# Design review: a minibinder for an archaeal thymidylate kinase

The target is a probable thymidylate kinase from Candidatus Bathyarchaeota archaeon.

Target sequence: MTLKVGVFIVIEGIDGAGKTLHSKNLCLQLHRRGYLARYTAEPSGNVIGRLLRREFLNRRKAPPEVETLLFAADRLQHLRDEVVPTLRRGGIVVSDRYLYASIAYQGAQKVDIEWIRYVNRFAPKPDLAIYLDVPAEVAMSRIRRGRSLMERLEFEKKVRAIYLKLVKDGELTYIDGDRPVEDVDKDILNLTMEAITKKHRVGAR

Starting binder sequence: MSIKEIMRQILDELEELLEASGAENSNIAIVIRYFRRRVDDSDDDDDDDDDDELLVAILYVADQIRAMIAWRRRRR

In silico complex, binder last:
Amino acid sequence: MTLKVGVFIVIEGIDGAGKTLHSKNLCLQLHRRGYLARYTAEPSGNVIGRLLRREFLNRRKAPPEVETLLFAADRLQHLRDEVVPTLRRGGIVVSDRYLYASIAYQGAQKVDIEWIRYVNRFAPKPDLAIYLDVPAEVAMSRIRRGRSLMERLEFEKKVRAIYLKLVKDGELTYIDGDRPVEDVDKDILNLTMEAITKKHRVGAR
Amino acid sequence: MSIKEIMRQILDELEELLEASGAENSNIAIVIRYFRRRVDDSDDDDDDDDDDELLVAILYVADQIRAMIAWRRRRR
Repeated sequence: MTLKVGVFIVIEGIDGAGKTLHSKNLCLQLHRRGYLARYTAEPSGNVIGRLLRREFLNRRKAPPEVETLLFAADRLQHLRDEVVPTLRRGGIVVSDRYLYASIAYQGAQKVDIEWIRYVNRFAPKPDLAIYLDVPAEVAMSRIRRGRSLMERLEFEKKVRAIYLKLVKDGELTYIDGDRPVEDVDKDILNLTMEAITKKHRVGAR
Repeated sequence: MSIKEIMRQILDELEELLEASGAENSNIAIVIRYFRRRVDDSDDDDDDDDDDELLVAILYVADQIRAMIAWRRRRR
């Protein structure tokens, strides 16, 4: 089933919060309900997204300002090439991260958050943006590689604090992710169905 | 004109635009310097894939920089 207008869903969280699992489970549940649902993630598979991943893997540390602009550019290319066309076909896009990850991660690297918002000002607002909250210690225990790095734990705590501020400011919708997978999936689906109904009701006349 | 020369020309134009805007010590200046170093460090011989990807990144970043400078002028 395709909608008259597509629905753009974003799932955010720190590394190890379960974003990929819950995003894919949401898409599966939406498919079972007859929707055209597409899972996607940032960085994209496009040229800029591949450059971003190569820079991390090559241990080259780009200044966080460079990362900010590259993520913003990759995001716009990804929107044009994948997200917007799916929405125009009446599909549901479930994005594993979006501009909120730039605010949280580059903000934790001390890039000016107002500048991060400015470079992302042309990115459309999603219909629903969920923050999947897991304590940094719990998230790190879920990651098999790198879990012994104390500096990484302290960084992820800073990232989580910025995500929680976005929740407090009303930009992200909070879900406690430190619960059984089935309970988290149910809450995500309920919020998603509410967003679909709201957007469908506005266009149903 | 080689891909490296095209990239240098774009970065030169961005630097001129930045200087004309009065923002020489901004986050944008950091970005331009990073890409110039990447272009100067790239091997000319036979890594065309890396140069092509770098050019695409520079083009998209340049669009962001131009939009930022235009936004600042409209705020005035």

All structures and binding effects described here are computed predictions, not measurements.

## The surface around target V66 and L70

The first candidate carries F35H, in the binder's second helix, and is predicted to bind far worse than the starting design, which remains the reference. F35 rests against target V66 and L70, whereas the histidine version cannot be placed reliably on the target. These hydrocarbon side chains probably make poor partners for a polar ring.

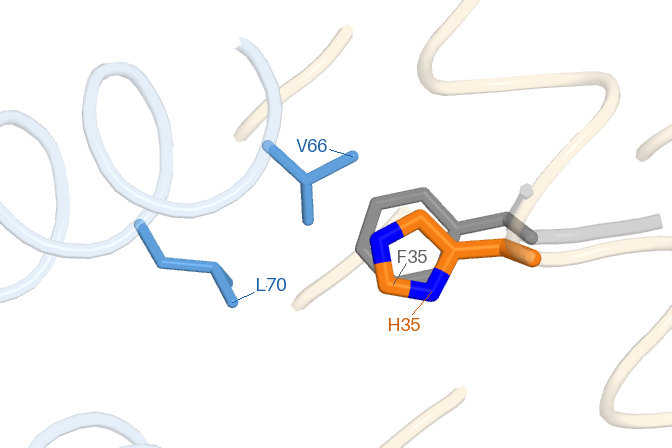
F35H overlaid on the reference pose, with the old side chain in gray, the new one in orange and target V66 and L70 in blue. Only one of the repeated predictions is pictured each time, with dashes for its possible hydrogen bonds; the discussion ignores those that don't recur across predictions.

A57G, in the third helix, comes out ahead in the prediction and becomes the reference. The alanine only grazes target I48, L51 and L70, and glycine keeps faint contact with I48 and L51. Nearby, binder D50 now packs against target R54. Removing the methyl group may let the helix settle differently, though the contacts offer no firm explanation.

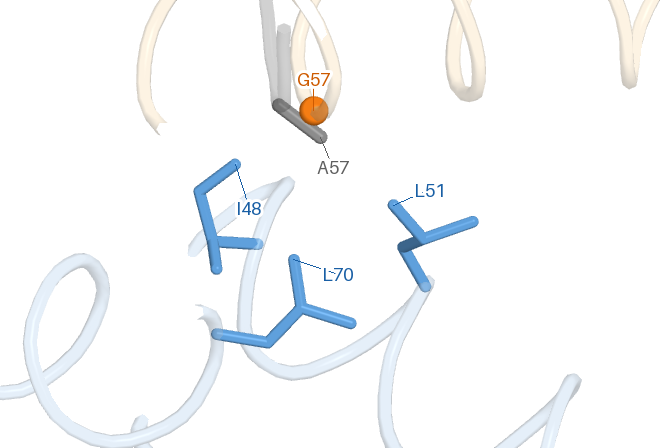
A57G beside target I48, L51 and L70.

I30W and G57W together have a strongly negative predicted effect. In the reference, binder I30 lies against target P63 and E65, and G57 skims target I48 and L51. With both tryptophans, no dependable binding arrangement emerges. Crowding by the large rings is plausible, but neither substitution can be blamed individually.

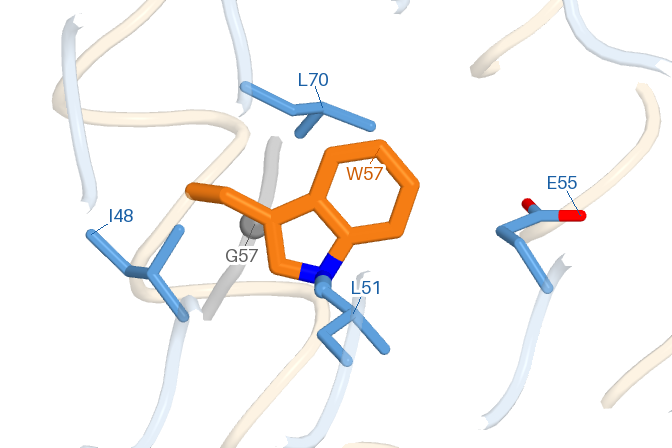
G57W with target I48, L51, E55 and L70.

V31H, in the second helix, comes out far behind in the prediction. The valine nestles among target E65, V66 and L69, while histidine leaves the binder's placement uncertain. A compact nonpolar side chain appears to fit this spot better than a larger polar one.

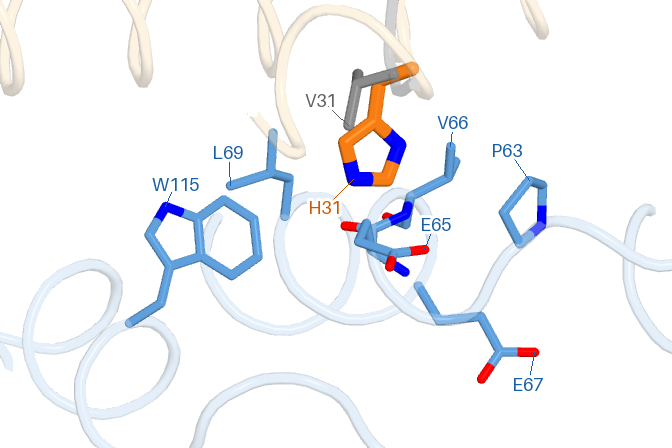
V31H overlaid on the reference pose, among target P63, E65, V66, E67, L69 and W115.

## The charged residues facing the second helix

The R38Y candidate is predicted to bind much worse. Binder R38 forms a salt bridge with target E55 and leans on target R60, despite their shared positive charge. The tyrosine version yields no trustworthy complex. Tyrosine cannot make the salt bridge, but its rigid bulk may be the greater difficulty.

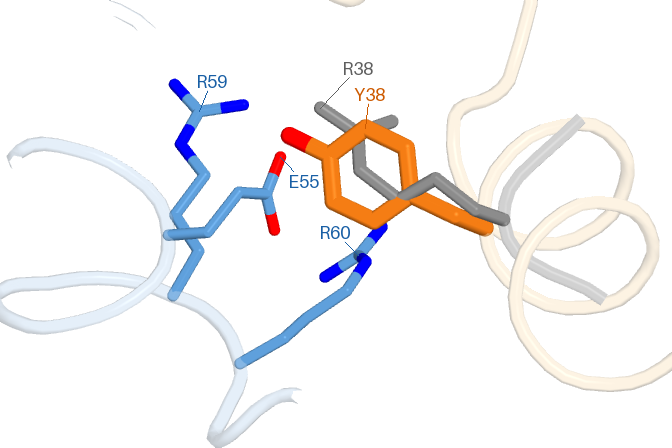
R38Y overlaid on the reference pose, near target E55, R59 and R60.

For N27H, the predicted effect is negative. The asparagine touches target E65 and W115. Histidine stays against E65 and adds a hydrogen bond to it, but gives up W115, and binder I30 loses its own contact with E65. The new bond apparently does not repay the lost packing.

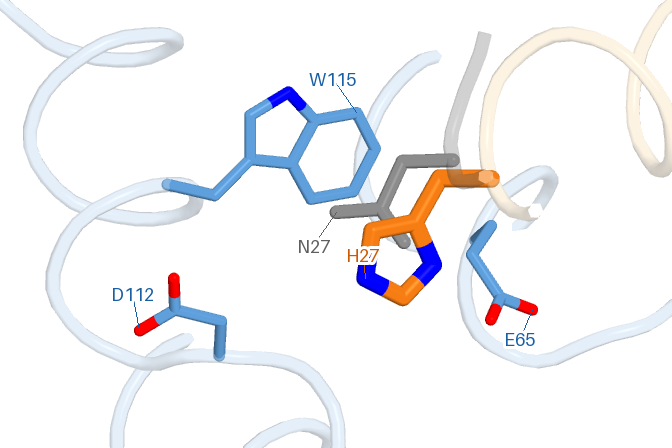
N27H with target E65, D112 and W115.

## Along the binder's third helix

Q64L is predicted to bind far better, and joins A57G in the reference. The glutamine merely brushes target L69, A72, A73 and V119, whereas leucine packs against L69, A72 and F122. Binder Y60 also picks up contact with target Q77, binder A67 reaches target F122, and binder M68 gains a backbone hydrogen bond to target Y118, although binder D50 stops packing on target R54. The likely reason is that leucine covers a hydrophobic patch without the cost of taking a polar amide out of water.

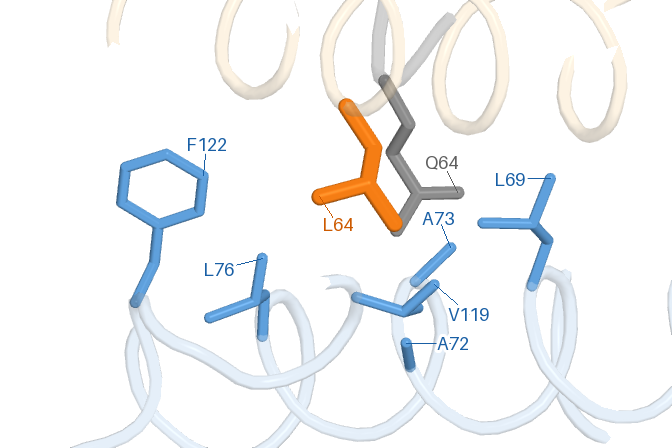
Q64L among target L69, A72, A73, L76, V119 and F122.

R72K leaves the prediction essentially unchanged and is not kept. Arginine lies against target Y118, which lysine scarcely reaches. That contact seems to contribute little, at least while the positive charge is preserved.

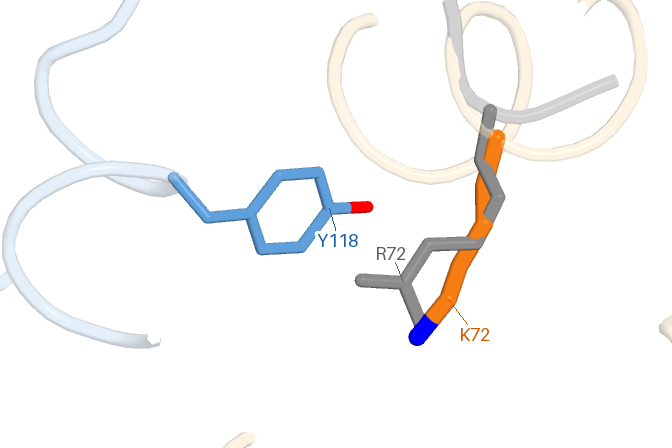
R72K next to target Y118.

The candidate combining R38V and Y60W comes out ahead in the prediction, and both substitutions enter the reference. On the second helix, valine keeps the contact with target R60, giving up the salt bridge to target E55 but also removing a positive charge near target R54 and R60. On the third, Y60 touches target I48 and Q77, and the broader tryptophan extends this to L76 and R80. Reduced repulsion, wider packing or both could account for the gain. The salt bridge is evidently dispensable in this combination, which supports shape as the trouble with R38Y.

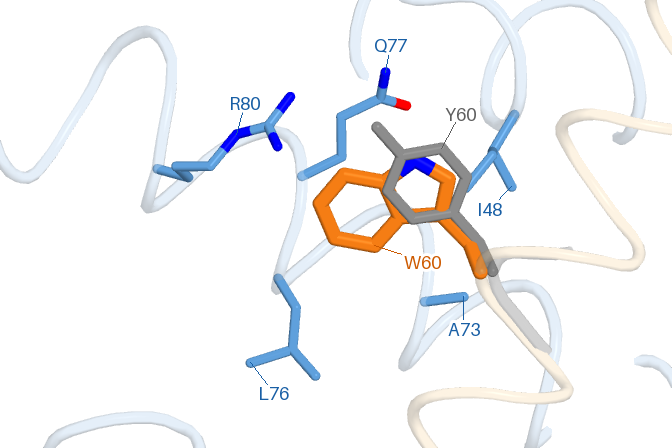
Y60W with target I48, A73, L76, Q77 and R80.

I65A has a large negative predicted effect. Isoleucine reaches target L69, while alanine makes no lasting target contact. The neighbors shift as well: binder L64 and A67 lose target F122, and binder R72 loses target Y118. New contacts with target A73 and W115 do not compensate, suggesting that I65 helps seat this stretch of helix.

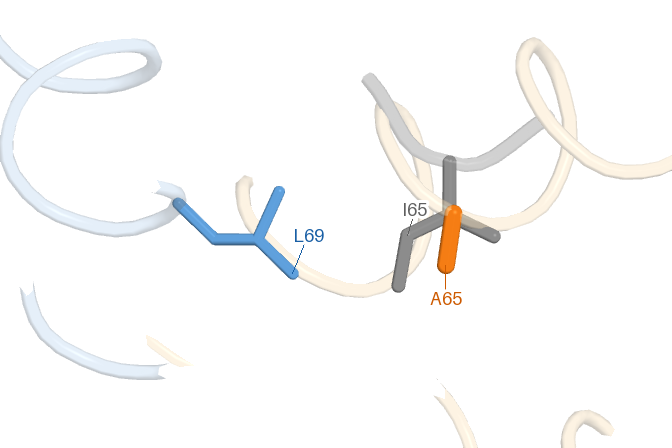
I65A beside target L69.

With E53D, the prediction is about level, so the reference keeps its glutamate. E53 touches target V47 and forms salt bridges with target R50 and R54. The shorter aspartate retains V47 and R54, so the bridge to R50 appears expendable.

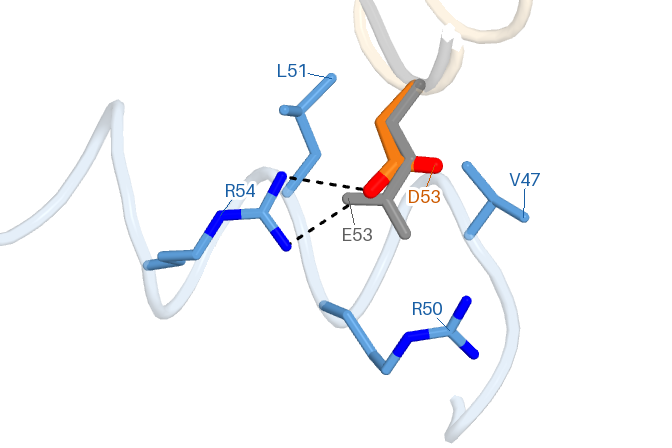
E53D with target V47, R50, L51 and R54.

## The second helix against target F56, V66 and W115

Y34A falls far behind in the prediction. The tyrosine spreads across target F56, A62, P63 and V66, and without it the binder finds no convincing position. A methyl group presumably covers too little of this nonpolar surface.

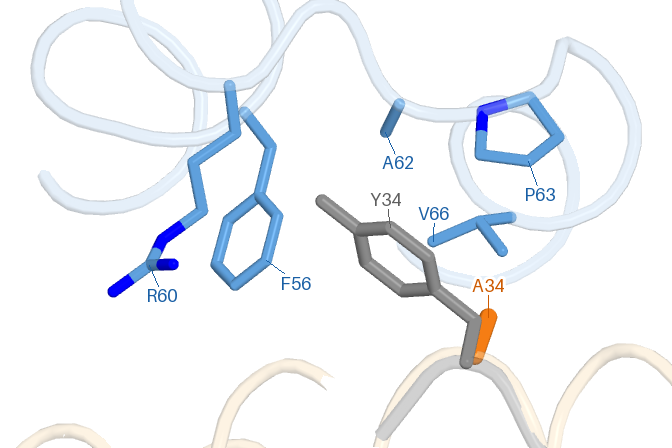
Y34A overlaid on the reference pose, with target F56, R60, A62, P63 and V66.

The predicted effect of N27K is neutral, and it is not carried forward. Like asparagine, lysine lies against target E65 and W115, and its charge produces no salt bridge with E65. Since histidine loses W115 and fares worse, keeping that contact may matter more here than adding a polar interaction.

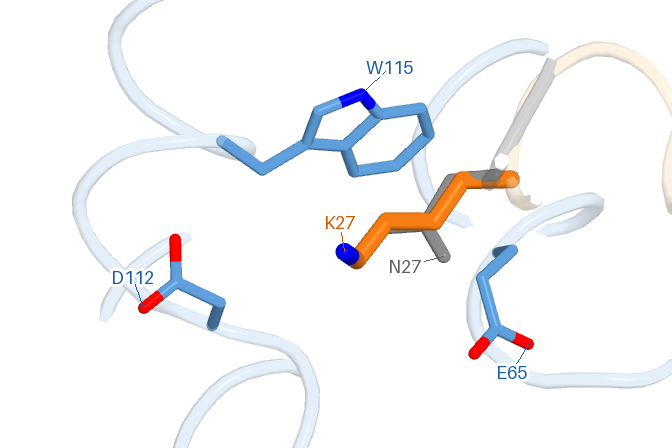
N27K near target E65, D112 and W115.

F35L is predicted to bind far worse. In the current reference, the phenylalanine meets target F56, V66 and L70, but leucine holds no steady contact with the target. Hydrophobic character alone seems insufficient in this candidate, perhaps because leucine lacks the ring's reach.

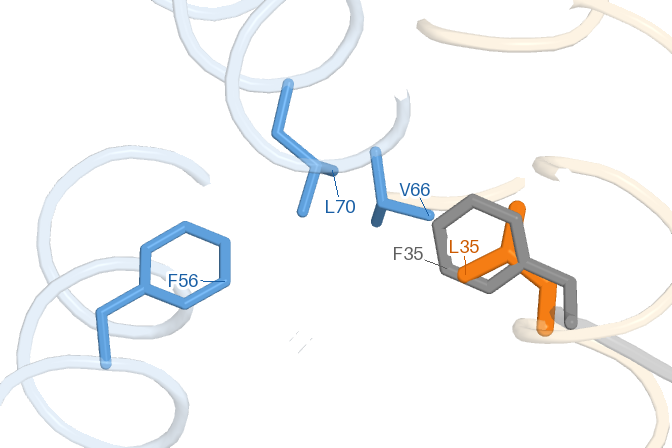
F35L facing target F56, V66 and L70.

## The aromatic patches at target Y118 and F56

Paired in the third helix, M68V and W71H come out behind in the prediction. Methionine contacts target L69, Y118 and V119; valine loses L69 but keeps the others, along with the backbone hydrogen bond to Y118. Tryptophan covers target Y118, R121 and F122, whereas histidine packs only on R121 and hydrogen-bonds to Y118 and R121. Reduced nonpolar coverage is a likely cost, though it cannot be assigned to either substitution alone.

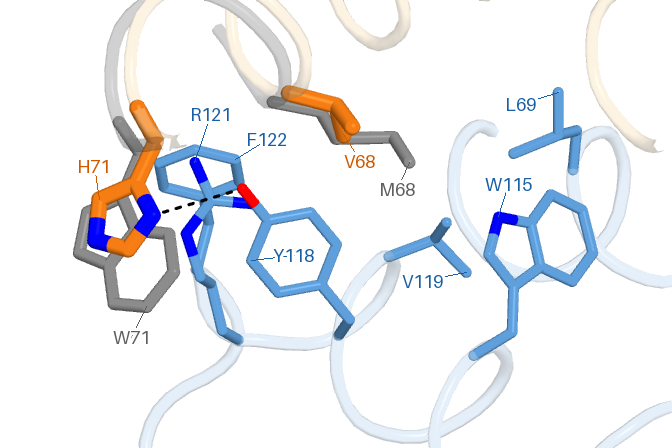
M68V and W71H with target L69, W115, Y118, V119, R121 and F122.

F35L together with R36T is predicted to bind about as well as the reference, which stays as it is. Here leucine retains target F56, though not V66 or L70, and neither arginine nor threonine at binder position 36 steadily touches the target. The contacts do not explain why adding R36T offsets the large loss seen with F35L alone, but the result cautions against calling phenylalanine indispensable.

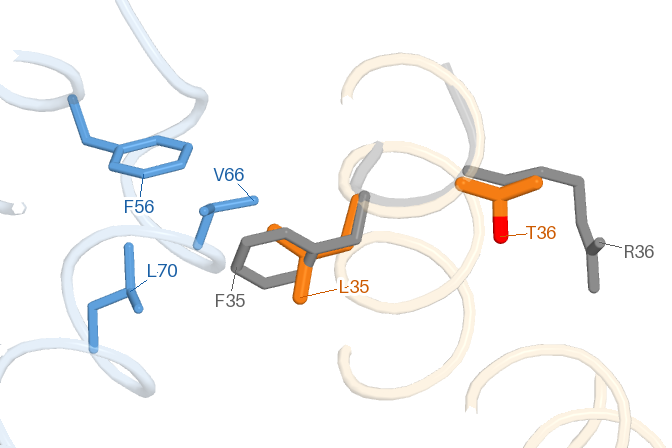
F35L and R36T, shown with target F56, V66 and L70.

Combining I28E with M68V makes little difference to the prediction, and neither is adopted. On the second helix, I28 only grazes target W115, while glutamate hydrogen-bonds to it. Binder V68 keeps just the packing on target Y118. Elsewhere, binder W60 and L64 gain target A73, binder L64 and A67 lose target F122, and binder R72 loses target Y118. The new hydrogen bond may balance the lost packing, or both substitutions may simply be mild.

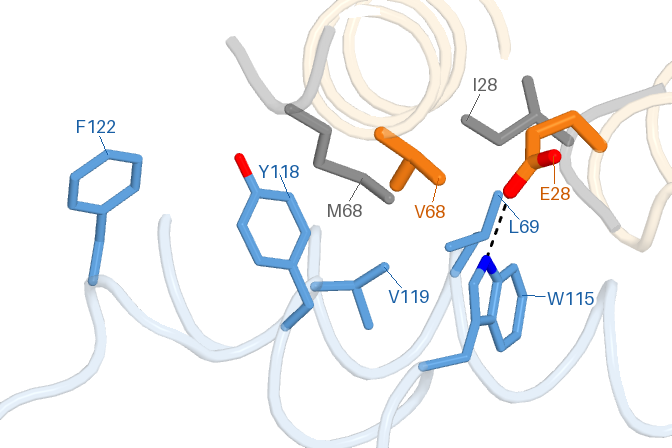
M68V and I28E with target L69, W115, Y118, V119 and F122.

For Y34D, the predicted effect is strongly negative. The ring that covers target F56, A62, P63 and V66 is gone, and the modelled complex becomes unreliable. As with alanine, lost surface coverage is the probable cause, and a charge on this nonpolar patch may add to the penalty.

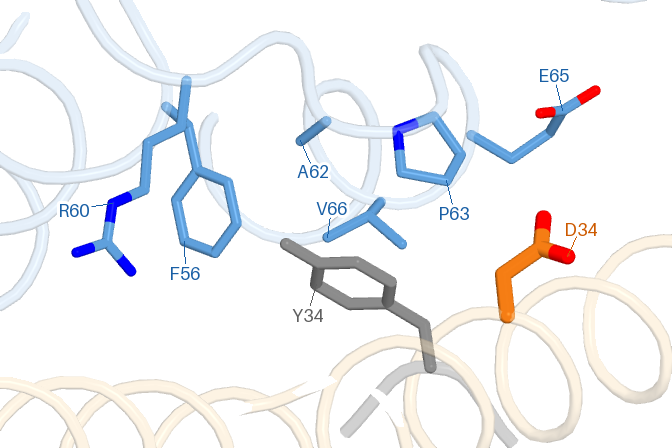
Y34D overlaid on the reference pose, with target F56, R60, A62, P63, E65 and V66.

## The whole interface

The best design carries R38V, A57G, Y60W and Q64L. It is predicted to bind far better than the starting design, and its interface is modelled with confidence.

Final binder sequence: MSIKEIMRQILDELEELLEASGAENSNIAIVIRYFRRVVDDSDDDDDDDDDDELLVGILWVADLIRAMIAWRRRRR

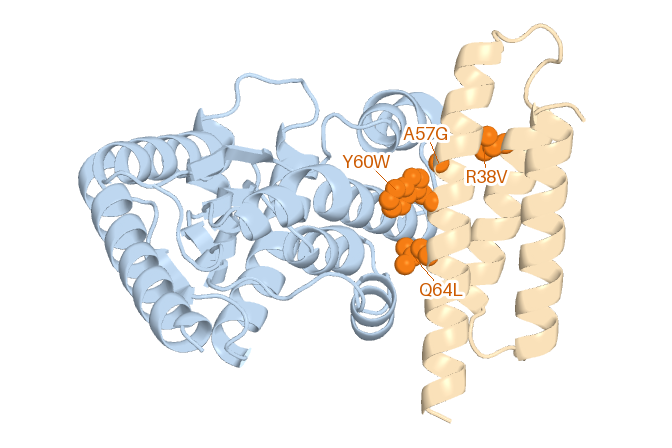
The final complex, with the target in pale blue, the binder in pale orange and side chains that differ from the start as orange spheres.

The predictions favor a binder that covers the target's hydrophobic surface from F56 and V66 through L69 to F122. On the binder's third helix, this means leucine at 64, the clearest single gain, and a substantial nonpolar side chain such as isoleucine at 65. Glycine is preferred to alanine at 57, and M68 and W71 are worth retaining together. On the second helix, the predictions favor a compact nonpolar residue at 31 and an aromatic ring at 34. Phenylalanine is the safest choice at 35, where leucine holds level only alongside R36T. Valine at 38 and tryptophan at 60 are supported as a pair.

The binder's polar positions allow more latitude, accepting asparagine or lysine at 27, either acidic residue at 53, and arginine or lysine at 72. The predictions argue against histidine at 27, 31 or 35, tyrosine at 38, tryptophans at 30 and 57 together, small or acidic replacements at 34, and alanine at 65. Across these candidates, trading packing for an extra hydrogen bond brings no predicted gain.